The starting design is a 63-residue minibinder, modelled against a Tox-HNH-HHH domain-containing protein from Bacillaceae (the sequence shown may be a single domain of it).

Target: MRVYRDIDDTVLNKEYEIITRKGTFVTKIVADEKLVVDMPYIGKGKQSTNSEGWLRDNKYYFNELYKLHPEYFSDANIKNLNNGWAIVNDAVFRRHFPQYDIVGLKGKPLVHHHIGGGGQAMAIPQPLHPGSGGIHNIEKQIGIWGKNQENAERLQVFIK

Starting design: RRPYEFFFYYDEDDGVYKFYRYFIDGDDDDEYELLETISADNPDPWERAERLAEEYEDEDDDQ

Structure prediction before any mutation:
Amino acid sequence: MRVYRDIDDTVLNKEYEIITRKGTFVTKIVADEKLVVDMPYIGKGKQSTNSEGWLRDNKYYFNELYKLHPEYFSDANIKNLNNGWAIVNDAVFRRHFPQYDIVGLKGKPLVHHHIGGGGQAMAIPQPLHPGSGGIHNIEKQIGIWGKNQENAERLQVFIK
Amino acid sequence: RRPYEFFFYYDEDDGVYKFYRYFIDGDDDDEYELLETISADNPDPWERAERLAEEYEDEDDDQ
């Protein structure tokens, strides 16, 4: 059982309107602990890191997710993984994550998103993860987004 | 050139395999390019997708 840190559970169980250049999507995408992978901390200003210093690496993320939950991956996605190709929000993935079973998100590549800019990452379909806006606006609204190097624990939504 | 990744999946609504590339620009107006639809009756649609990937990579390597 996980305990959300200083976040009201009703906030995490809501559907949100996610406004992007590709359209508006209504889904529960704030955080899903079933998708969480702990990304290693590398250091601010290092290659392939987000602004706080956590690793940015889709291949690392999806390889770790596969180790934890091979049942999320279709045969095609296993081949995508082995070829270094993008993982797809296909029917097998959507069976486990029905919040992504939406017109405009089906069949799209998945990317990894650092929840609140911290070290816990989760998969989301690319249309929900623009360079700015999208899920980032919702995270700011509900108080889990942060750029505070002193508060790494505050950037972790799911406590193990 | 613009960075891209391939992806390949079975589209259950259309009943075919689809092979795409996805351009990973810094702009959120990214483009998904459908490269091939492959019949569900194809005995090895993955091999078809891998051959296509090689063809597109060869074209880009000359730039």

The binder's first strand runs along a target loop, with a main-chain hydrogen bond between binder Phe6 and target Ala86. Binder Phe6, Phe8, Phe19 and several helix residues gather around target Trp85, while binder Phe7, Tyr22 and Tyr32 meet target Pro109. Acidic binder loop residues pair with target Arg94 and Lys106. All structures here are generated by a model, and all effects on binding are predicted from them rather than measured.

The first mutant is W46F, in the binder's helix, where Trp46 rests against target Lys79, Asn80, Asn83 and Trp85. Predicted affinity is higher, and this becomes the running best. Phe46 lies on target Asp75, Ala76 and Lys79, and binder Glu50 gains a salt bridge to that lysine, although binder Asp30 loses its hydrogen bond to target Gln126. The smaller ring may fit this helical surface better while leaving room for the charge pair.

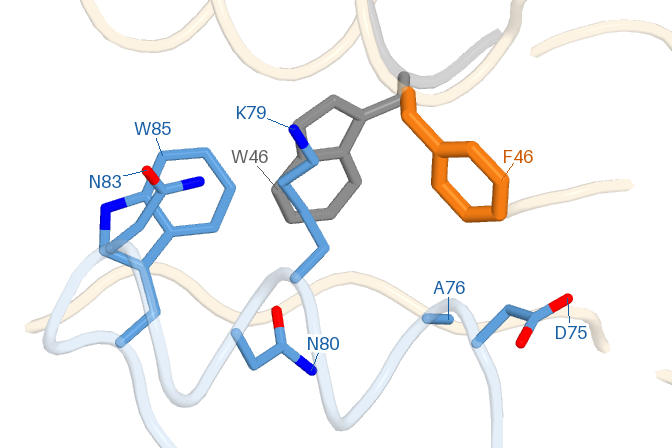
W46F beside target Asp75, Ala76, Lys79, Asn80, Asn83 and Trp85, with the old side chain gray, the new one orange and target residues blue. These views use one predicted model apiece and draw its polar contacts as dashes; the discussion ignores those that don't recur across predictions.

Y22W changes a tyrosine in the binder's second strand that contacts target Pro109 and Gln126. The mutant is expected to be a far weaker binder and is set aside. The model cannot place it reliably, so there are no contacts to explain the result in this background.

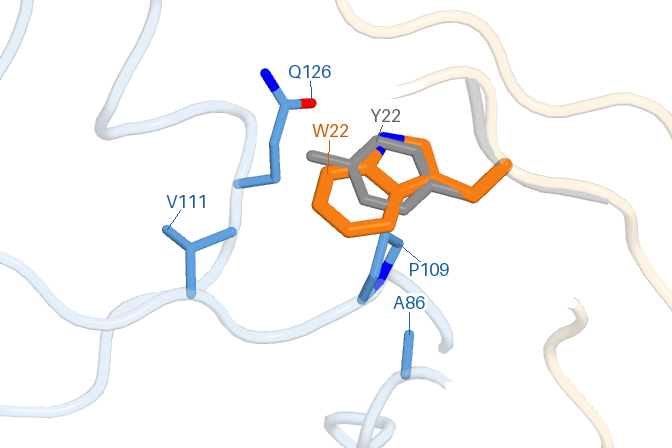
Y22W laid onto the earlier pose, near target Ala86, Pro109, Val111 and Gln126.

D30H replaces a binder loop aspartate that now only grazes target Lys22. Predicted affinity is much lower, and no dependable binding mode emerges. Losing a negative charge near a lysine could matter, but so faint a contact hardly accounts for the drop.

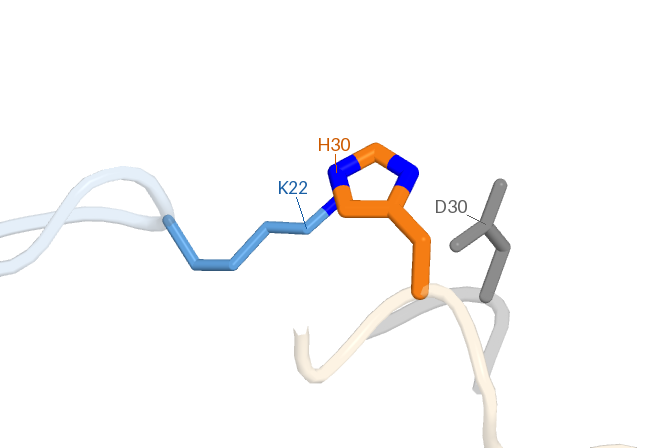
D30H laid onto the earlier pose, near target Lys22.

F8L lies in the first strand, where Phe8 touches target Ala76 and Trp85 and its backbone hydrogen-bonds to target Asn80. A stronger binder is expected, and W46F+F8L becomes the running best. Leu8 keeps only the backbone bond. The contacts do not explain the gain, though a smaller side chain might ease crowding.

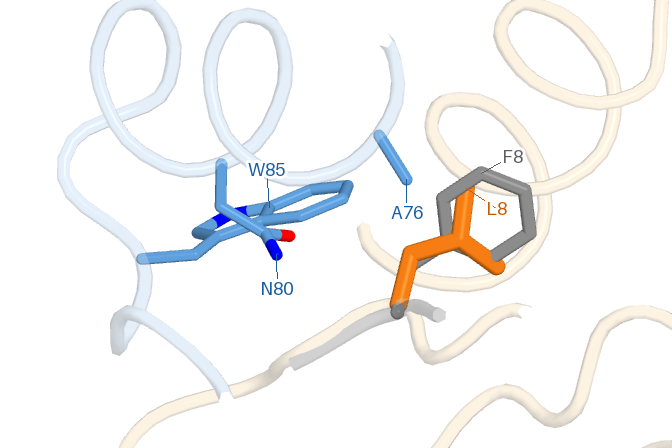
F8L with target Ala76, Asn80 and Trp85.

Y9E alters the next strand position, whose tyrosine lies against target Val88, Asp90 and Gly107. Predicted affinity is far lower, with no trustworthy pose. Glutamate probably cannot replace the ring's broad packing surface, and it would bring negative charge close to target Asp90.

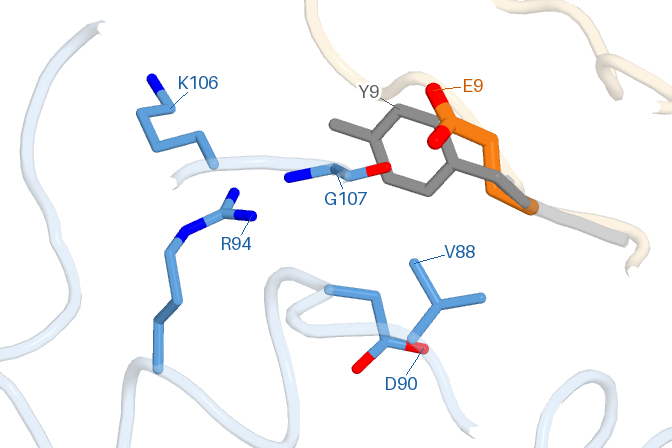
Y9E laid onto the earlier pose, near target Val88, Asp90, Arg94, Lys106 and Gly107.

F7W changes the first-strand phenylalanine nestled among target Ala86, Val88 and Pro109. This mutant is expected to bind much more weakly, and its placement is uncertain. The nonpolar hollow may fit a phenyl ring too closely to admit an indole.

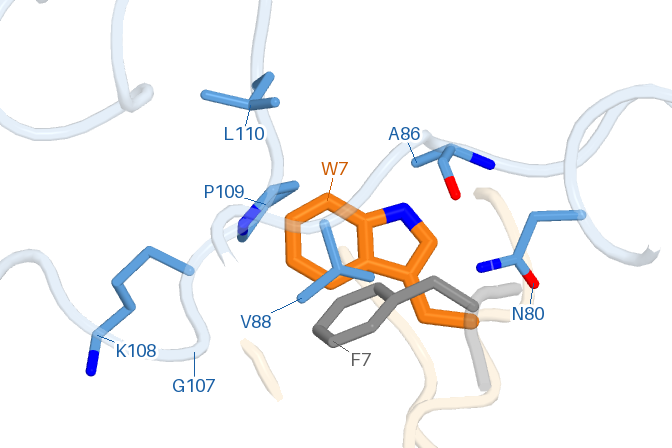
F7W laid onto the earlier pose, near target Asn80, Ala86, Val88 and Gly107 to Leu110.

Y9R returns to the tyrosine covering target Val88, Asp90 and Gly107. A much weaker binder is predicted. Arg9 still touches Val88 and Gly107 but not Asp90, and binder Glu12 and Asp13 lose their salt bridges to target Arg94 and Lys106. New packing by binder Tyr22 and Phe46 does not compensate. Since neither charge serves here, the ring itself is likely what matters.

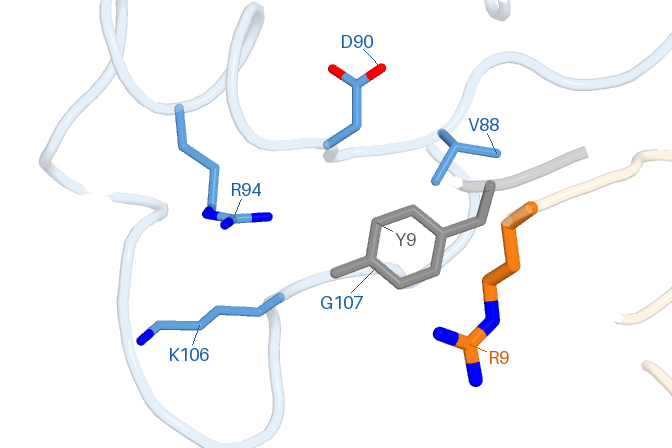
Y9R with target Val88, Asp90, Arg94, Lys106 and Gly107.

F19T replaces a second-strand ring that leans on target Trp85. Predicted affinity is lower. Thr19 makes no lasting contact with the target, and binder Glu50 leaves target Lys79 for Asn83 and Trp85. Threonine is probably too short to cover the tryptophan.

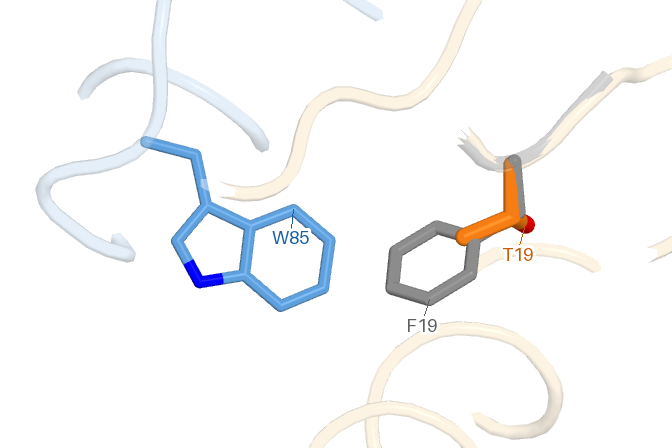
F19T with target Trp85.

F6Y adds a hydroxyl to the first-strand residue that packs against target Trp85 and pairs its backbone with target Ala86. The mutant is expected to be a weaker binder. Tyr6 keeps both interactions, but binder Glu50 trades its salt bridge with target Lys79 for a hydrogen bond to Asn83. That exchange may be the cost, though how the hydroxyl would cause it is unclear.

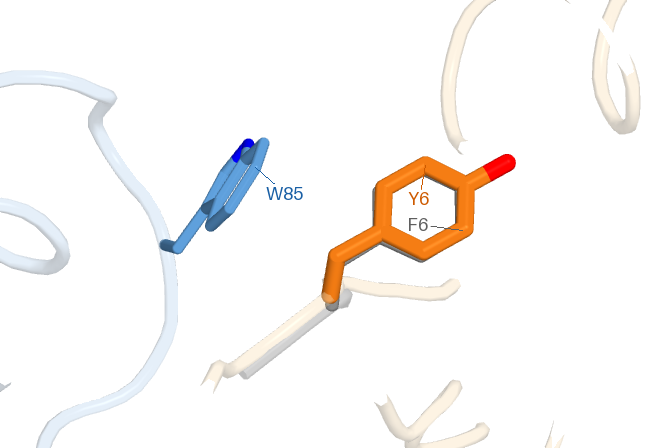
F6Y with target Trp85.

Y9D puts aspartate in place of the tyrosine on target Val88, Asp90 and Gly107. Predicted affinity is much lower, and the model finds no convincing arrangement. As with glutamate and arginine, a charged side chain appears to be a poor substitute for the flat aromatic surface.

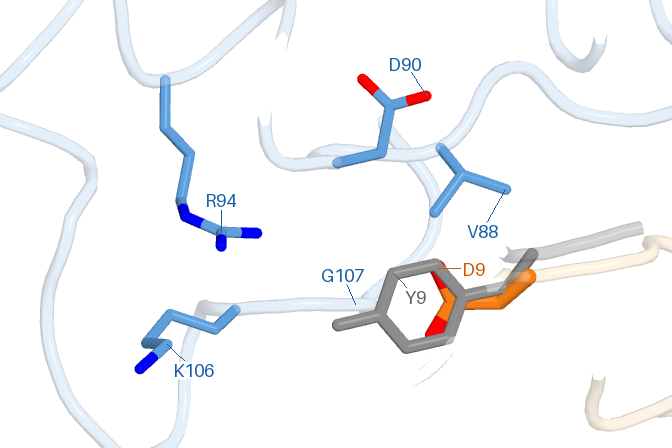
Y9D laid onto the earlier pose, near target Val88, Asp90, Arg94, Lys106 and Gly107.

A49L enlarges a binder helix residue that sits against target Trp85. A weaker binder is expected. Leu49 only brushes the tryptophan, binder Phe46 loses target Asp75 and Ala76, and binder Asp13 loses its salt bridge, although binder Leu8 now reaches Ala76. The added bulk probably shifts the helix out of its close fit.

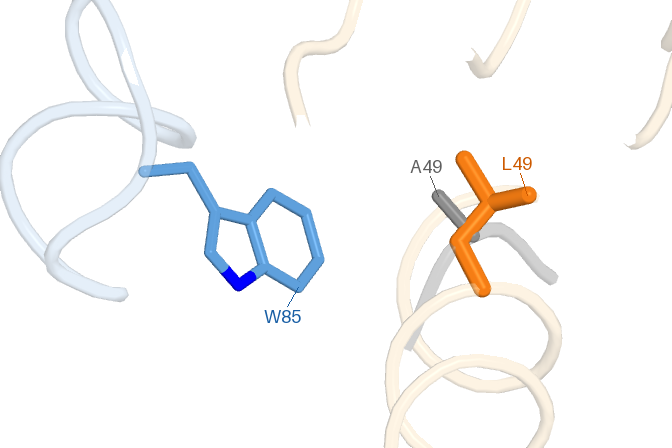
A49L with target Trp85.

F46I changes the helix phenylalanine lying on target Asp75, Ala76 and Lys79. Predicted affinity is lower. Ile46 retains only Lys79, and binder Ala49 loses target Trp85, while binder Leu8 picks up Ala76. Of the residues tried here, phenylalanine seems the best match in shape, with tryptophan too large and isoleucine covering too little.

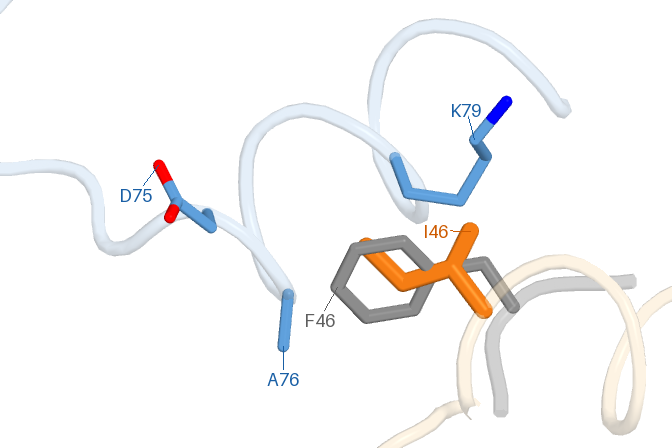
F46I with target Asp75, Ala76 and Lys79.

Y22L replaces the second-strand tyrosine that meets target Pro109 and Gln126. The mutant is expected to be a far weaker binder. Leu22 holds Pro109 alone, and binder Tyr32 loses its hydrogen bond to Gln126. Binder Glu12 and Asp13 also lose contacts, despite added packing around target Trp85. Leucine may lack the reach to support this side of the interface.

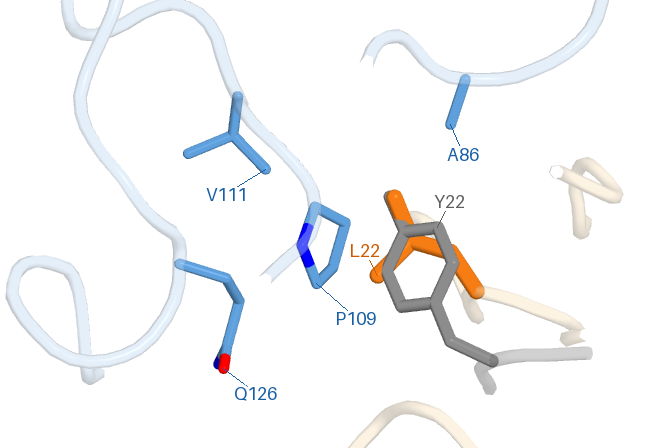
Y22L with target Ala86, Pro109, Val111 and Gln126.

E12Q neutralizes a binder loop glutamate that touches target Ala91 and forms a salt bridge with target Arg94. Predicted affinity is far lower. Gln12 scarcely reaches Ala91, its bridge is gone, and so is the one from binder Asp13 to target Lys106. Because the two side chains are nearly the same size, the missing charge is the likely cause.

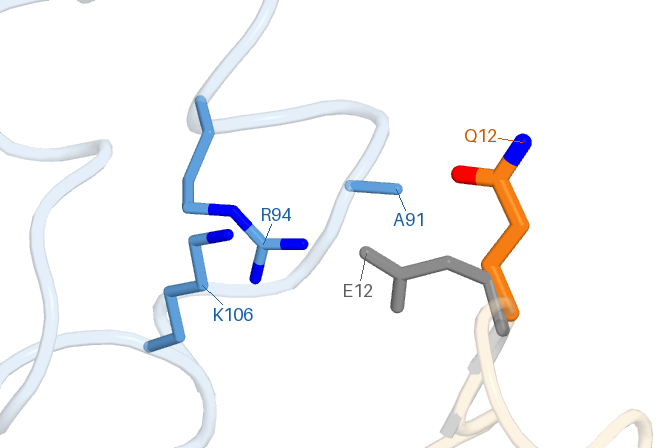
E12Q with target Ala91, Arg94 and Lys106.

A49S adds a hydroxyl to the helix alanine against target Trp85. Predicted affinity is essentially unchanged, so the running best stays. Ser49 keeps the contact, which suggests, alongside the leucine result, that small size matters more here than polarity.

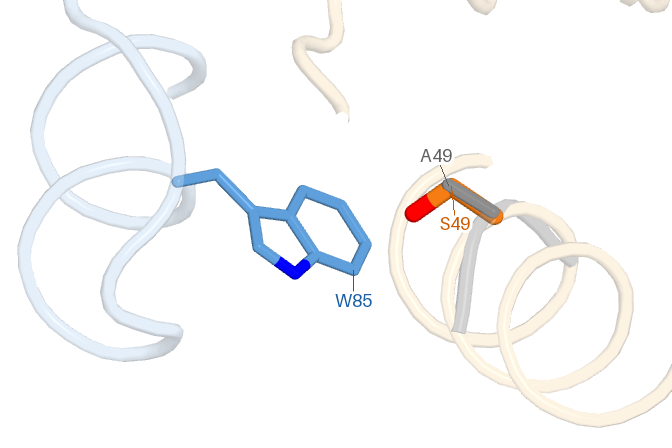
A49S with target Trp85.

F7Q changes the ring held among target Ala86, Val88 and Pro109. A far weaker binder is expected, and no reliable pose is found. A flexible, polar amide probably fills this nonpolar site poorly. With the tryptophan result, this points to a need for both the size and the hydrophobicity of phenylalanine.

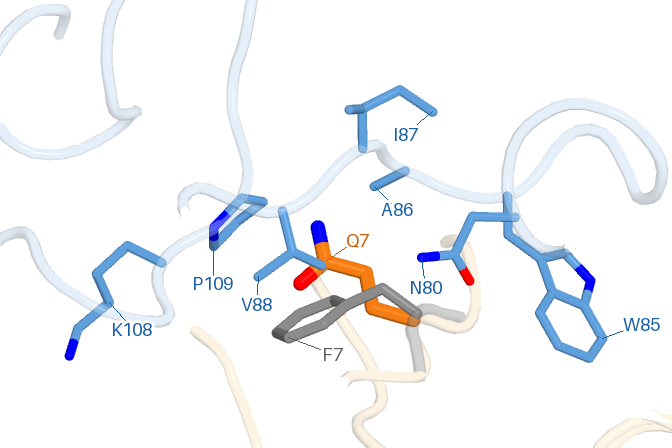
F7Q laid onto the earlier pose, near target Asn80, Trp85 to Val88, Lys108 and Pro109.

E5Q neutralizes a first-strand glutamate that makes only glancing contact with target Trp85 and Ala86. The mutant is expected to bind about as well as the running best and is not kept. Gln5 hydrogen-bonds to the backbone of target Gly84 and rests on Ala86, but these contacts apparently bring no net benefit.

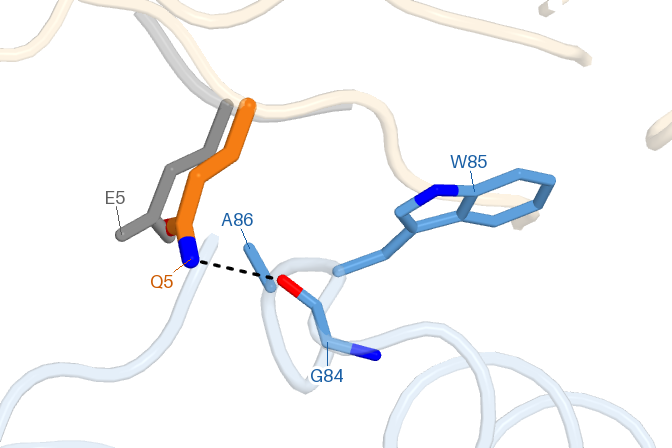
E5Q with target Gly84, Trp85 and Ala86.

Y22W is now made on W46F+F8L, again replacing the tyrosine on target Pro109 and Gln126. Predicted affinity is higher, and W46F+F8L+Y22W becomes the running best. Trp22 keeps those contacts and extends to target Ala86 and Val111. Binder Asp27 gains a backbone hydrogen bond to target Arg21, and binder Asp28 packs against target Pro130. The indole plausibly covers more of this nonpolar patch. The earlier Y22W mutant differs only in having Phe8, so the benefit may depend on Leu8, though the contacts do not show why and variation between predictions could contribute.

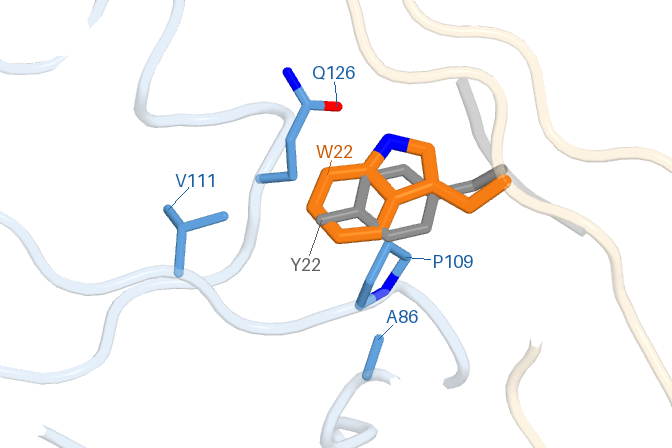
Y22W with target Ala86, Pro109, Val111 and Gln126.

E12D shortens the loop glutamate that contacts target Ala91 and Arg94. Predicted affinity is about the same, and the change is not carried forward. Asp12 preserves both the packing and the salt bridge. Set against glutamine, this suggests that charge counts for more than length.

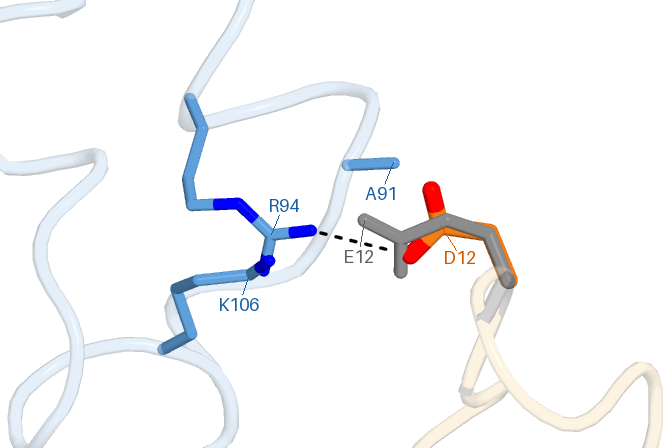
E12D with target Ala91, Arg94 and Lys106.

The best design overall is W46F+F8L+Y22W. Its interface is modelled with confidence, and it is expected to be a far stronger binder than the starting design.

Final design: RRPYEFFLYYDEDDGVYKFYRWFIDGDDDDEYELLETISADNPDPFERAERLAEEYEDEDDDQ

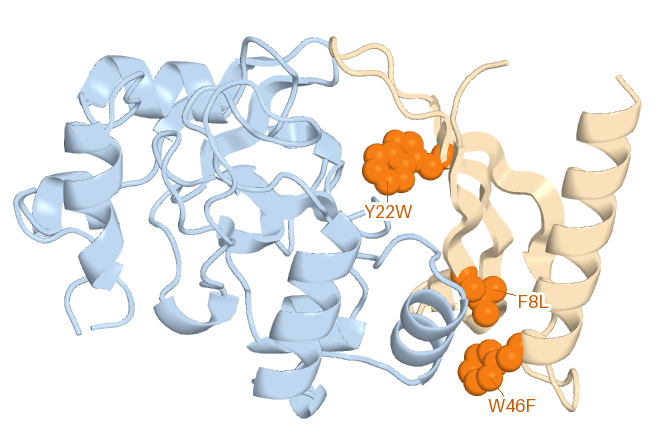
The whole final complex, with the target pale blue, the binder pale orange and side chains that differ from the start as orange spheres.

For this target, the predictions favor a binder strand that hydrogen-bonds to target Ala86 and Asn80 and presents closely fitted rings. Binder Phe7 suits the hollow of target Ala86, Val88 and Pro109, and binder Tyr9 suits the surface at target Val88, Asp90 and Gly107. At binder position 22, tryptophan is favored over target Pro109 and Val111, but only in the background containing Leu8, which is itself preferred to phenylalanine.

Around target Trp85, the predictions favor phenylalanine at binder positions 6 and 19 and a small residue, alanine or serine, at 49. Binder Phe46 suits the target helix at Asp75 to Lys79, with binder Glu50 paired to the lysine. Binder position 12 needs an acid of either length facing target Arg94, alongside binder Asp13 at target Lys106. Binder position 5 accepts glutamate or glutamine.

In the binder, the predictions argue against charged residues at 9, tryptophan or glutamine at 7, a neutral amide at 12, leucine at 22 and histidine at 30. Smaller predicted penalties come with tyrosine at 6, threonine at 19, isoleucine at 46 and leucine at 49.